An aspartate on a strand of SR1P, a GapA-binding peptide from Bacillales, offers its charged side chain to a nanobody, with a phenylalanine and a leucine providing greasy surface nearby. Every structure and outcome here is computed, by comparing predicted complexes, and none is measured.

The target sequence is: MEANRKWLSIPEQTRKMLIGNVFCSQCLDAVTIKDFIITGDPAGVVLEGKCAACGHPVARVVEMDN

The starting nanobody is: QVQLVESGGGMVQPGGSLRLSCAASGFTLILSSMHWVRRAPGKGPEWVSTILAIDGTTYYADSVKGRFTISRDNAKNTLYLQMNSLKPEDTALYYCAKGSDGKVPRRGRYAYWGQGTQVTVSS

In silico complex, binder last:
């Protein structure tokens, strides 16, 4: 639950921007992440899910102060 | 109107360095994903590098990792590619490209492209 709480502490507008700014190595561009979970990371949290355009697994570290 | 103008190409010997510039107008460069793509003689486009909007996370093709660095200067609205330890295989027309703005991206197909700047690595 700690990772989800950290994620939800981010303003909604910023969360929407982060969701649409994930690199996909198959599309070679920034994509929207879908079907993602939030996991913990020493630097903050990690979004782990799929590229909304092609379905390839993608992930993004969101750096935060602990 | 979106415009991208590449410059800084030229002839260099193997092992040399060049810095390419891409002057952007008609949009705020930091708000878009930006890419470098190259086209060698007789070949199709090859993705080289990407820098993400806002936080500026960078990605590189395996063939250029450790030798090339993508960067940007927000005050000048300009994208750069620093190319070190150049090899004959790096000879190509280099383009900068603007990403899809989060819509439906397609591999190697970007919304806007420049005219390119030629890099020639020859002994």
């Amino acid at each position: 639950m700690e990772a989800n709480r950290k994620w939800l502490s981010i303003p909604e507008q910023t969360r929407k921007m982060l969701i649409g700014n994930v690199f996909c190595s198959q599309c070679l561009d920034a994509v929207t992440i879908k079907d993602f979970i939030i996991t913990g990371d020493p630097a903050g949290v990690v979004l782990e899910g799929k590229c909304a355009a092609c379905g390839h697994p993608v992930a993004r570290v969101v750096e935060m102060d602990n | 109107q979106v415009q991208l103008v590449e410059s800084g190409g030229g002839m260099v010997q193997p092992g040399g360095s060049l810095r390419l510039s891409c002057a952007a107008s008609g949009f705020t460069l930091i708000l878009s994903s930006m890419h470098w793509v190259r086209r060698a003689p007789g070949k199709g486009p090859e993705w080289v590098s990407t820098i993400l909007a806002i936080d500026g996370t960078t990605y590189y093709a395996d063939s250029v990792k450790g030798r090339f660095t993508i960067s940007r200067d927000n005050a000048k609205n300009t994208l750069y590619l620093q190319m070190n330890s150049l090899k004959p295989e790096d000879t190509a027309l280099y383009y900068c490209a603007k990403g899809s703005d989060g819509k439906v991206p397609r591999r190697g197909r970007y919304a806007y492209w420049g005219q390119g700047t030629q890099v020639t690595v020859s002994s």

Numbering runs sequentially along each chain, without an antibody scheme. At the start, the binder's Ser33, His35 and Ser100 hydrogen bond to that aspartate, Asp29, while its Trp47, Thr50, Leu52 and Tyr59 gather around target Phe23. All swaps fall in the binder's loops, CDR1, CDR2 and CDR3. Each mutant is made from the best design so far and replaces it only if predicted to be better.

What does changing proline 105 to leucine do to recognition of the target? Predicted recognition suffers. In CDR3, Pro105 rests against target Cys27, Asp29, Val31 and Ala53, whereas leucine finds no lasting contact. Binder Arg107 also loses its backbone partners, target Ser25 and Gln26, and its contact with Leu28. Binder Arg109 and Tyr110 now lean on that leucine, suggesting that the loop rearranges without its proline.

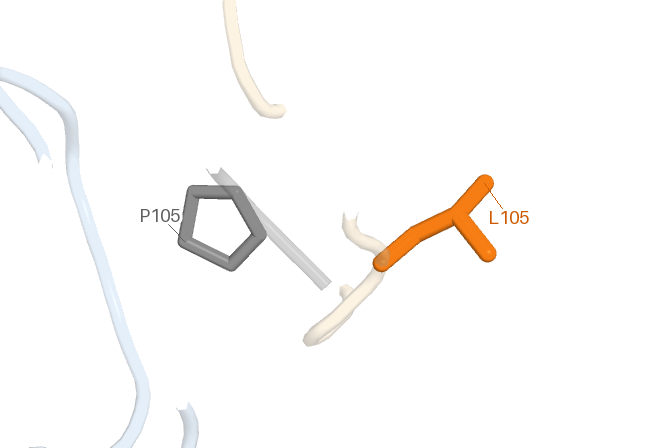
Proline 105 to leucine, with the old binder overlaid on the new pose, shows the old side chain in gray and the new in orange; target residues, blue elsewhere, are too distant to appear. These views use one predicted model apiece and draw its polar contacts as dashes; the text follows the consensus of the predictions, so the two can differ.

If serine 100 went to proline and lysine 103 to tyrosine, would binding suffer? Yes, it is predicted to. Ser100 in CDR3 bonds to target Asp29 through both backbone and side chain. Proline, lacking an amide hydrogen and a hydroxyl, only grazes it, and binder Ser33 loses its bond too. Position 103 holds no steady contact either way, though its share of the loss cannot be separated.

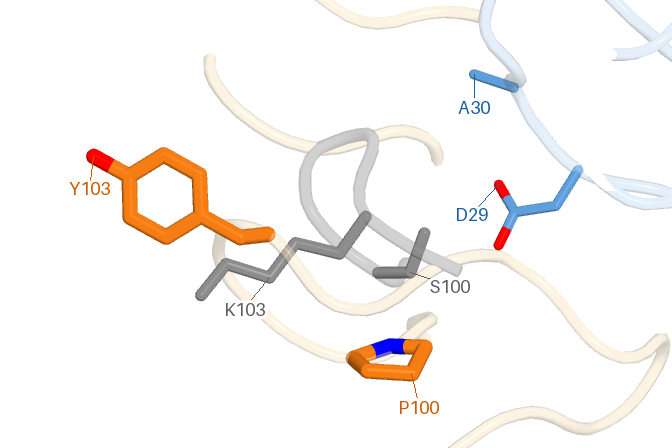
Serine 100 to proline and lysine 103 to tyrosine, with target Asp29 and Ala30.

Would histidine 35 to glycine, with threonine 50 to isoleucine, strengthen the grip? No, the modelled grip is far weaker. His35 in CDR1 presses against and bonds to target Asp29, and Thr50 in CDR2 meets target Phe23. The mutant cannot be placed reliably, so neither swap can be singled out.

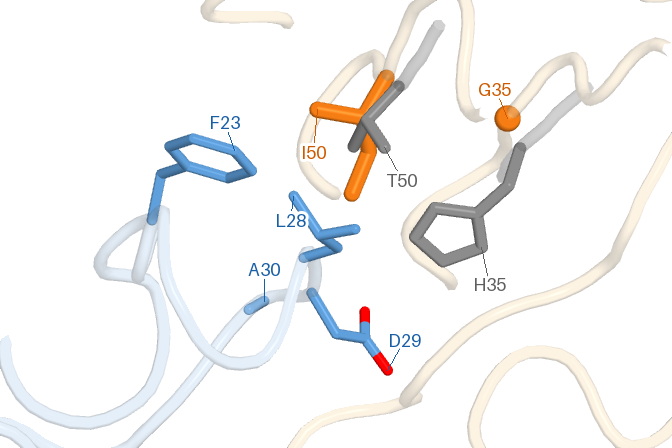
Threonine 50 to isoleucine and histidine 35 to glycine, with target Phe23, Leu28, Asp29 and Ala30.

After tyrosine 110 to asparagine, does the binder attach better than before? No, it is expected to attach much less well. Tyr110 in CDR3 hydrogen bonds to the backbone of target Leu28. Asparagine may be too short to span that distance, but no dependable pose emerges to confirm this.

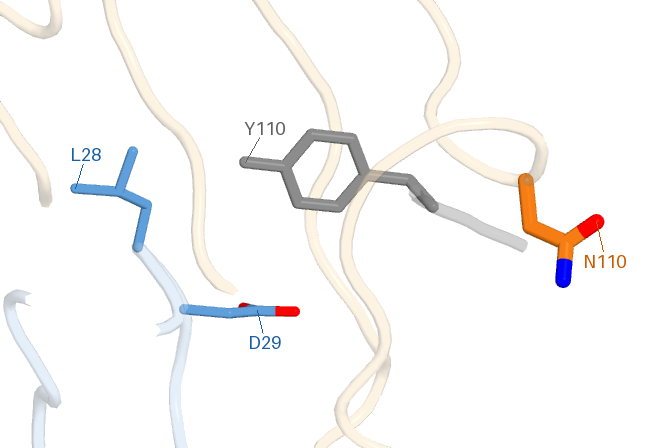
Tyrosine 110 to asparagine, beside target Leu28 and Asp29.

Is the version with proline 105 to isoleucine and glycine 108 to tyrosine better than the best design so far? No, it is computed to be a poorer binder. Pro105's packing and Gly108's faint touch on target Cys27 disappear, and neither replacement engages the target. Binder Arg107 again lets go of the target backbone, which fits a role for proline in shaping CDR3, although the tyrosine may contribute.

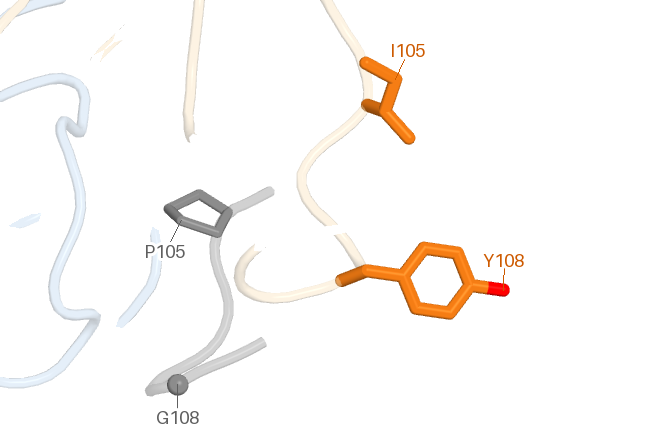
Proline 105 to isoleucine and glycine 108 to tyrosine, with the old binder overlaid on the new pose and no target residue near enough to draw.

Would you agree that aspartate 55 to phenylalanine, with serine 100 to glycine, makes a better binder? The prediction disagrees: it binds far worse. Asp55 in CDR2 gives up a salt bridge to target Arg60, and the ring settles against target Leu18. Gly100 keeps the backbone bond to target Asp29 but has no side chain to offer, and may loosen CDR3.

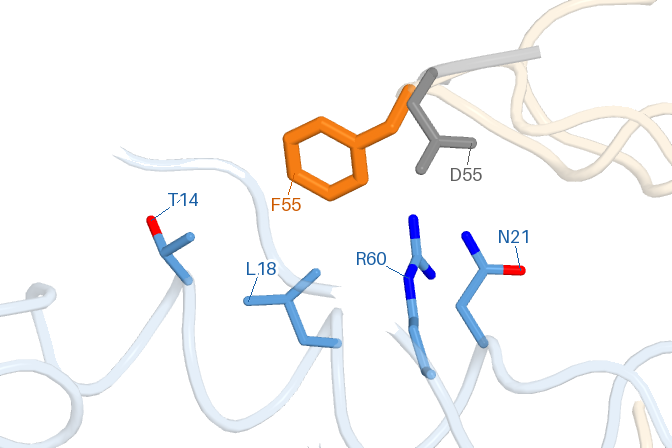
Aspartate 55 to phenylalanine, with target Thr14, Leu18, Asn21 and Arg60.

How does serine 33 to asparagine affect recognition? Predicted recognition suffers badly. Ser33 in CDR1 bonds to target Asp29, and the mutant has no trustworthy placement. Asparagine can also form hydrogen bonds, so its extra bulk is the likelier problem.

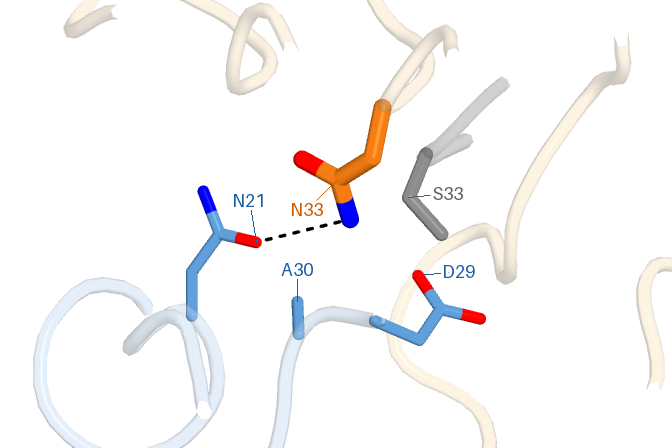
Serine 33 to asparagine, near target Asn21, Asp29 and Ala30.

If aspartate 55 to phenylalanine were made alone, would binding suffer? Yes, modelled binding suffers. Greasy contact with target Met17 and Leu18 apparently cannot repay the lost salt bridge to Arg60, and binder Pro105 and Arg107 shed contacts too. The drop is smaller than when Gly100 accompanies it, suggesting that the glycine does harm of its own there.

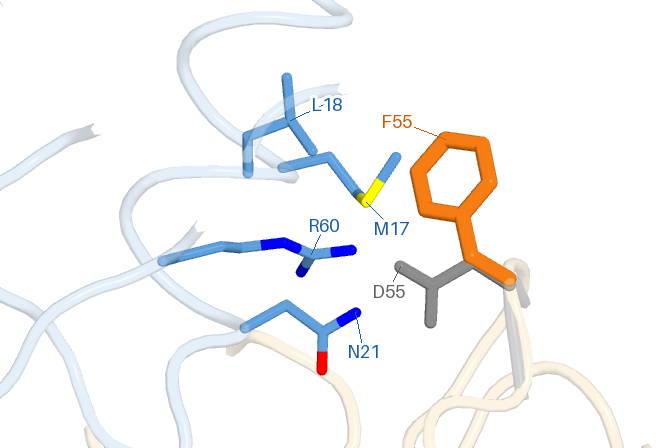
Aspartate 55 to phenylalanine, with target Met17, Leu18, Asn21 and Arg60.

Would glycine 99 to aspartate and glycine 102 to serine tighten the grip? No, they greatly weaken the predicted grip. In CDR3, Gly99 just brushes target Asp29, while Gly102 has no steady partner. An acid beside Asp29 could repel it, or the loop may need its glycines to bend, but the pose is too uncertain to tell.

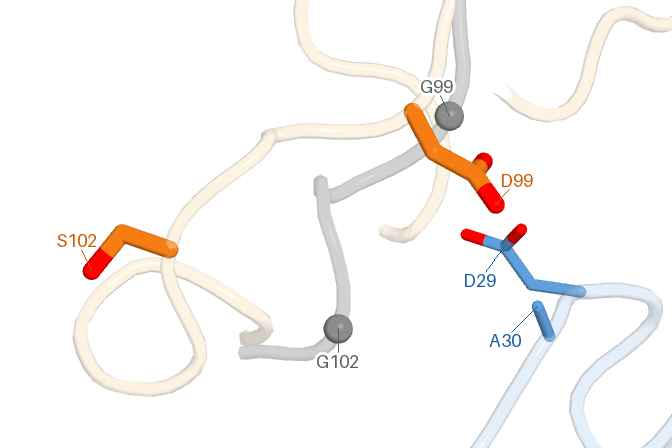
Glycine 99 to aspartate and glycine 102 to serine, overlaid on the earlier pose, with target Asp29 and Ala30.

Does the binder attach better after tyrosine 110 to tryptophan? No, it is predicted to attach less well. Tryptophan lies against target Leu28 but loses the bond to its backbone. Although binder Arg109 gains a bond to the backbone of target Gln26, binder Pro105 slips off target Cys27, Asp29 and Ala53. An aromatic ring alone seems insufficient here.

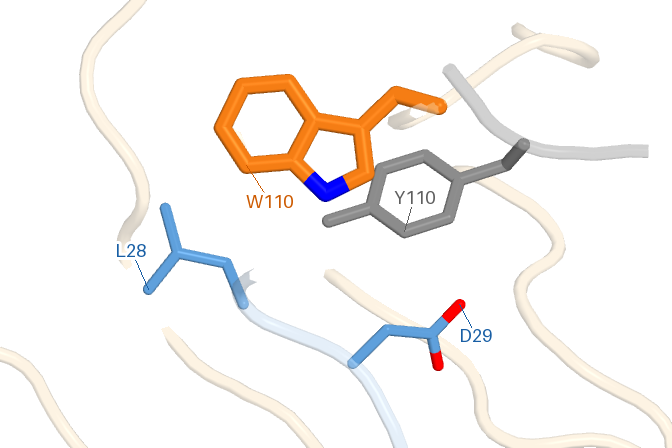
Tyrosine 110 to tryptophan, beside target Leu28 and Asp29.

Is the serine 33 to methionine version better than the best design so far? No, it is a far poorer binder in the prediction. The hydroxyl that bonds to target Asp29 is gone, and no convincing complex forms. With both a polar and a greasy replacement faring badly, limited room is a plausible common cause.

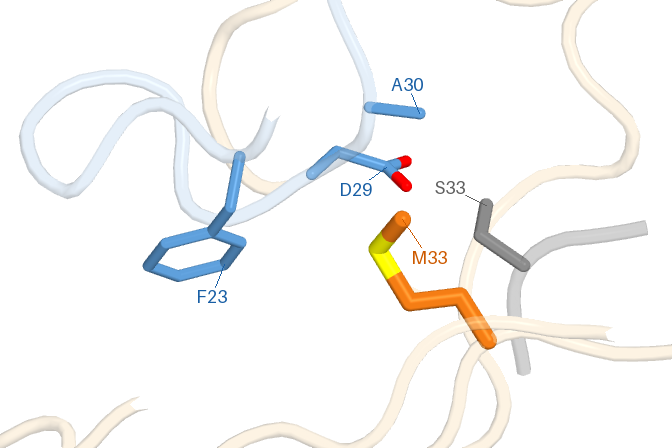
Serine 33 to methionine, near target Phe23, Asp29 and Ala30.

Suppose someone claims that histidine 35 to asparagine improves the binder: should you agree? No, computed binding is worse. Histidine supplies both a hydrogen bond and close packing to target Asp29, whereas the smaller asparagine merely skims target Leu28. A new backbone bond between binder Gly102 and target Ala30 evidently does not compensate.

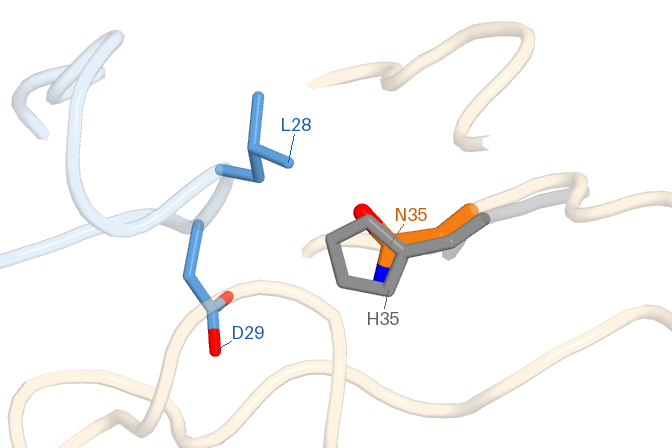
Histidine 35 to asparagine, with target Leu28 and Asp29.

What happens to recognition with tyrosine 110 to arginine? It is predicted to fall sharply. Arginine is long and can donate hydrogen bonds, yet the mutant finds no reliable position. Taken together, the swaps here suggest that reaching the backbone of target Leu28 calls for a hydroxyl held out on a rigid ring.

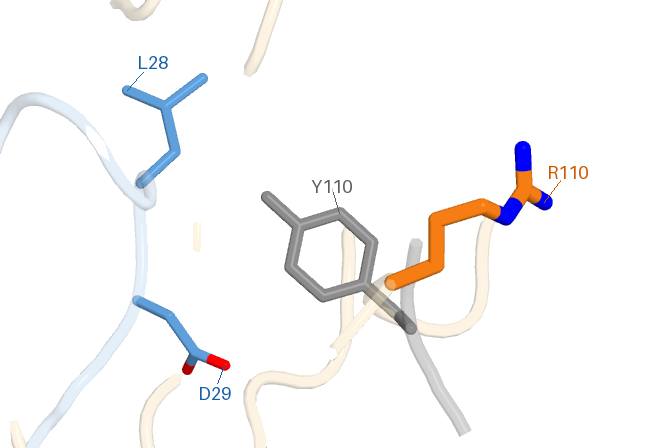
Tyrosine 110 to arginine, beside target Leu28 and Asp29.

If serine 100 were changed to alanine, would binding suffer? No, predicted binding actually improves, and this mutant becomes the best design so far. The contacts do not explain why: Ala100 loses serine's bonds to target Asp29, binder Ser33 loses its own, and binder Pro105 leaves target Ala53. Perhaps alanine favors a useful loop shape that proline and glycine do not.

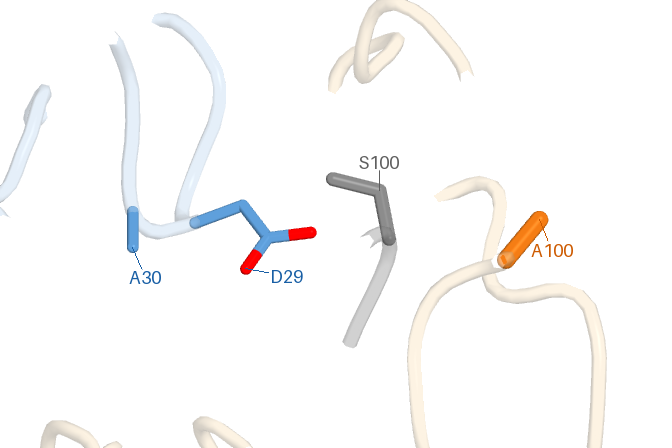
Serine 100 to alanine, with target Asp29 and Ala30.

Would serine 33 to alanine and threonine 57 to glutamine strengthen the grip? Yes, the modelled grip strengthens, and both swaps are carried forward alongside Ala100. Ser33 by now only brushes the target, and alanine likewise sits lightly by target Asp29 and Ala30. In CDR2, Thr57 scarcely reaches target Arg60, while the longer glutamine bonds to the backbone of target Val61. That bond could help, but this mutant cannot divide the credit.

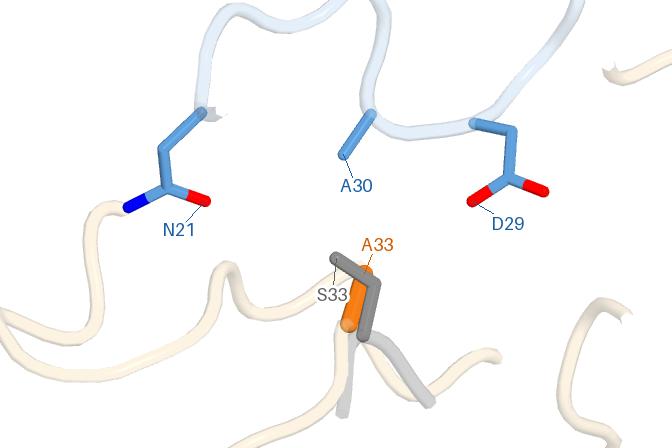
Serine 33 to alanine, near target Asn21, Asp29 and Ala30.

After leucine 52 to valine, does the binder attach better? No, it is expected to attach far less well. Leu52 in CDR2 nestles against target Asn21, Phe23 and Ala30, and valine retains only Asn21. Both side chains are greasy, but valine is shorter and branches earlier, so reach and shape probably matter.

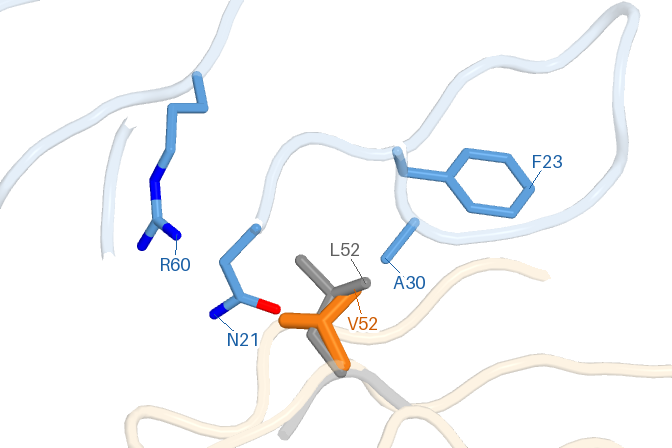
Leucine 52 to valine, with target Asn21, Phe23, Ala30 and Arg60.

Does the version with aspartate 55 to tryptophan and glutamine 57 to tyrosine beat the best design so far? No, it is computed to be a poorer binder. Tryptophan spreads over target Thr14, Met17 and Leu18, while tyrosine leans on target Arg60 and preserves the bond to Val61. The salt bridge is gone, however, and as with Phe55, added packing seems not to replace it, though Tyr57 may share the blame.

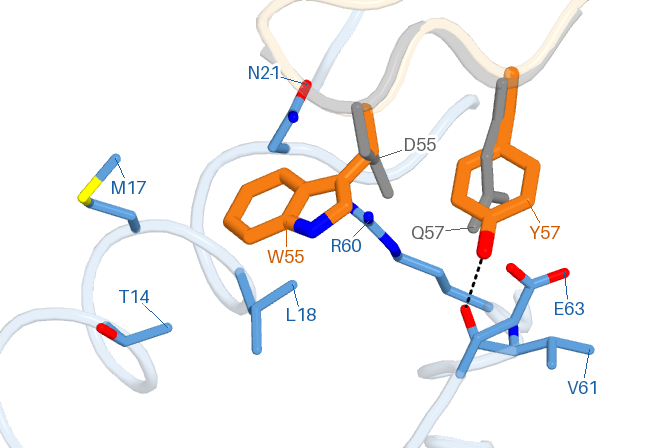
Aspartate 55 to tryptophan and glutamine 57 to tyrosine, with target residues including Thr14, Met17, Leu18, Arg60 and Val61.

Would you accept the claim that leucine 52 to aspartate, with tyrosine 59 to histidine, binds better? The prediction rejects it: binding is far worse. Both original CDR2 residues lie against target Phe23, and the mutant cannot be positioned with confidence. A charge beside that ring is probably costly, but the histidine's part is unknown.

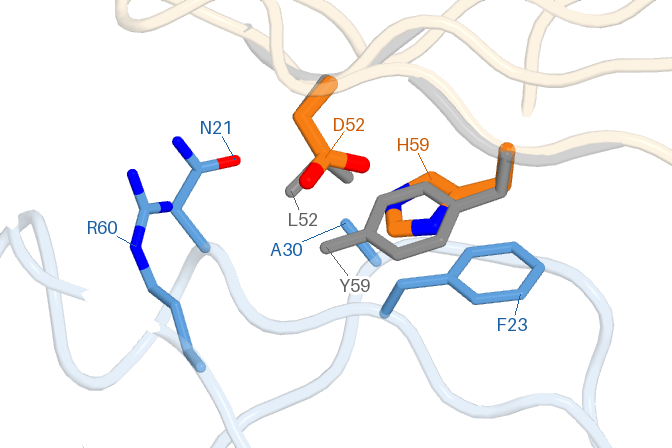
Leucine 52 to aspartate and tyrosine 59 to histidine, overlaid on the earlier pose, with target Asn21, Phe23, Ala30 and Arg60.

What effect does glutamine 57 to serine have on recognition? Predicted recognition suffers. Serine makes no lasting contact, and the bond to the backbone of target Val61 disappears. This lone swap supports the idea that glutamine contributes through its reach, which serine and threonine both lack.

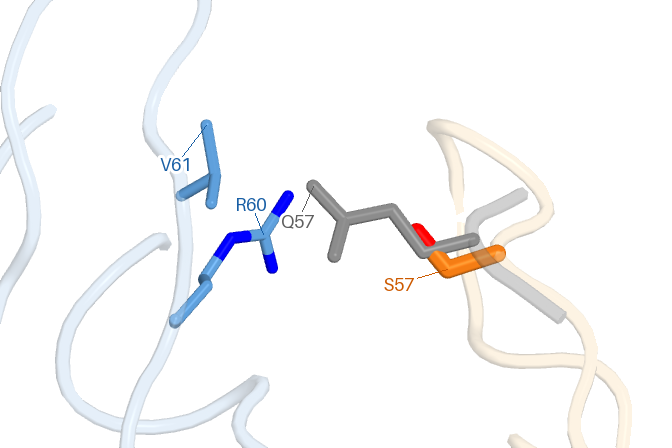
Glutamine 57 to serine, beside target Arg60 and Val61.

The best design overall carries serine 33 to alanine, threonine 57 to glutamine and serine 100 to alanine. It is predicted to bind far better than the start, with a confidently modelled interface.

Its sequence is: QVQLVESGGGMVQPGGSLRLSCAASGFTLILSAMHWVRRAPGKGPEWVSTILAIDGQTYYADSVKGRFTISRDNAKNTLYLQMNSLKPEDTALYYCAKGADGKVPRRGRYAYWGQGTQVTVSS

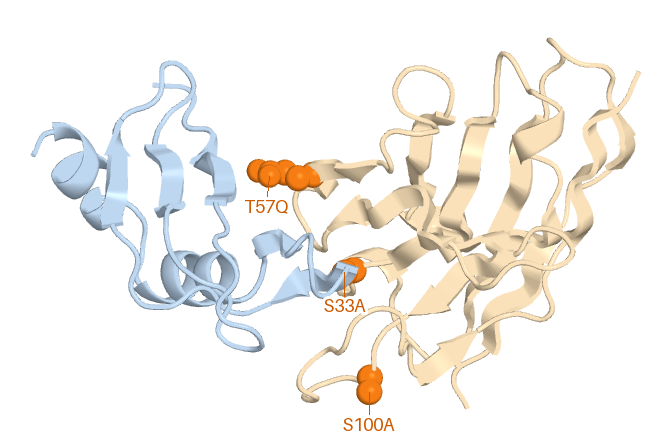
The final complex, with the target pale blue, the binder pale orange and side chains that differ from the start as orange spheres.

So what does this target want from a binder? Around target Phe23, the predictions favor keeping the binder's Trp47, Thr50, Leu52 and Tyr59, with leucine's full reach at 52. Nearby they favor an acid at binder position 55 to pair with target Arg60, and a long polar side chain at 57 to reach the backbone of target Val61. Around target Leu28 and Asp29, they favor the hydrogen bonding rings of binder Tyr110 and His35, with Pro105 packed close and Arg107 holding the target backbone at Ser25 and Gln26. Small alanines suit binder positions 33 and 100, even at the cost of hydrogen bonds. The predictions argue against bulk at 33, replacing Pro105 or Tyr110, shrinking His35 or Leu52, and trading the salt bridge for an aromatic ring. More tentatively, since the evidence comes from paired swaps, they also disfavor new acids beside target Phe23 or Asp29.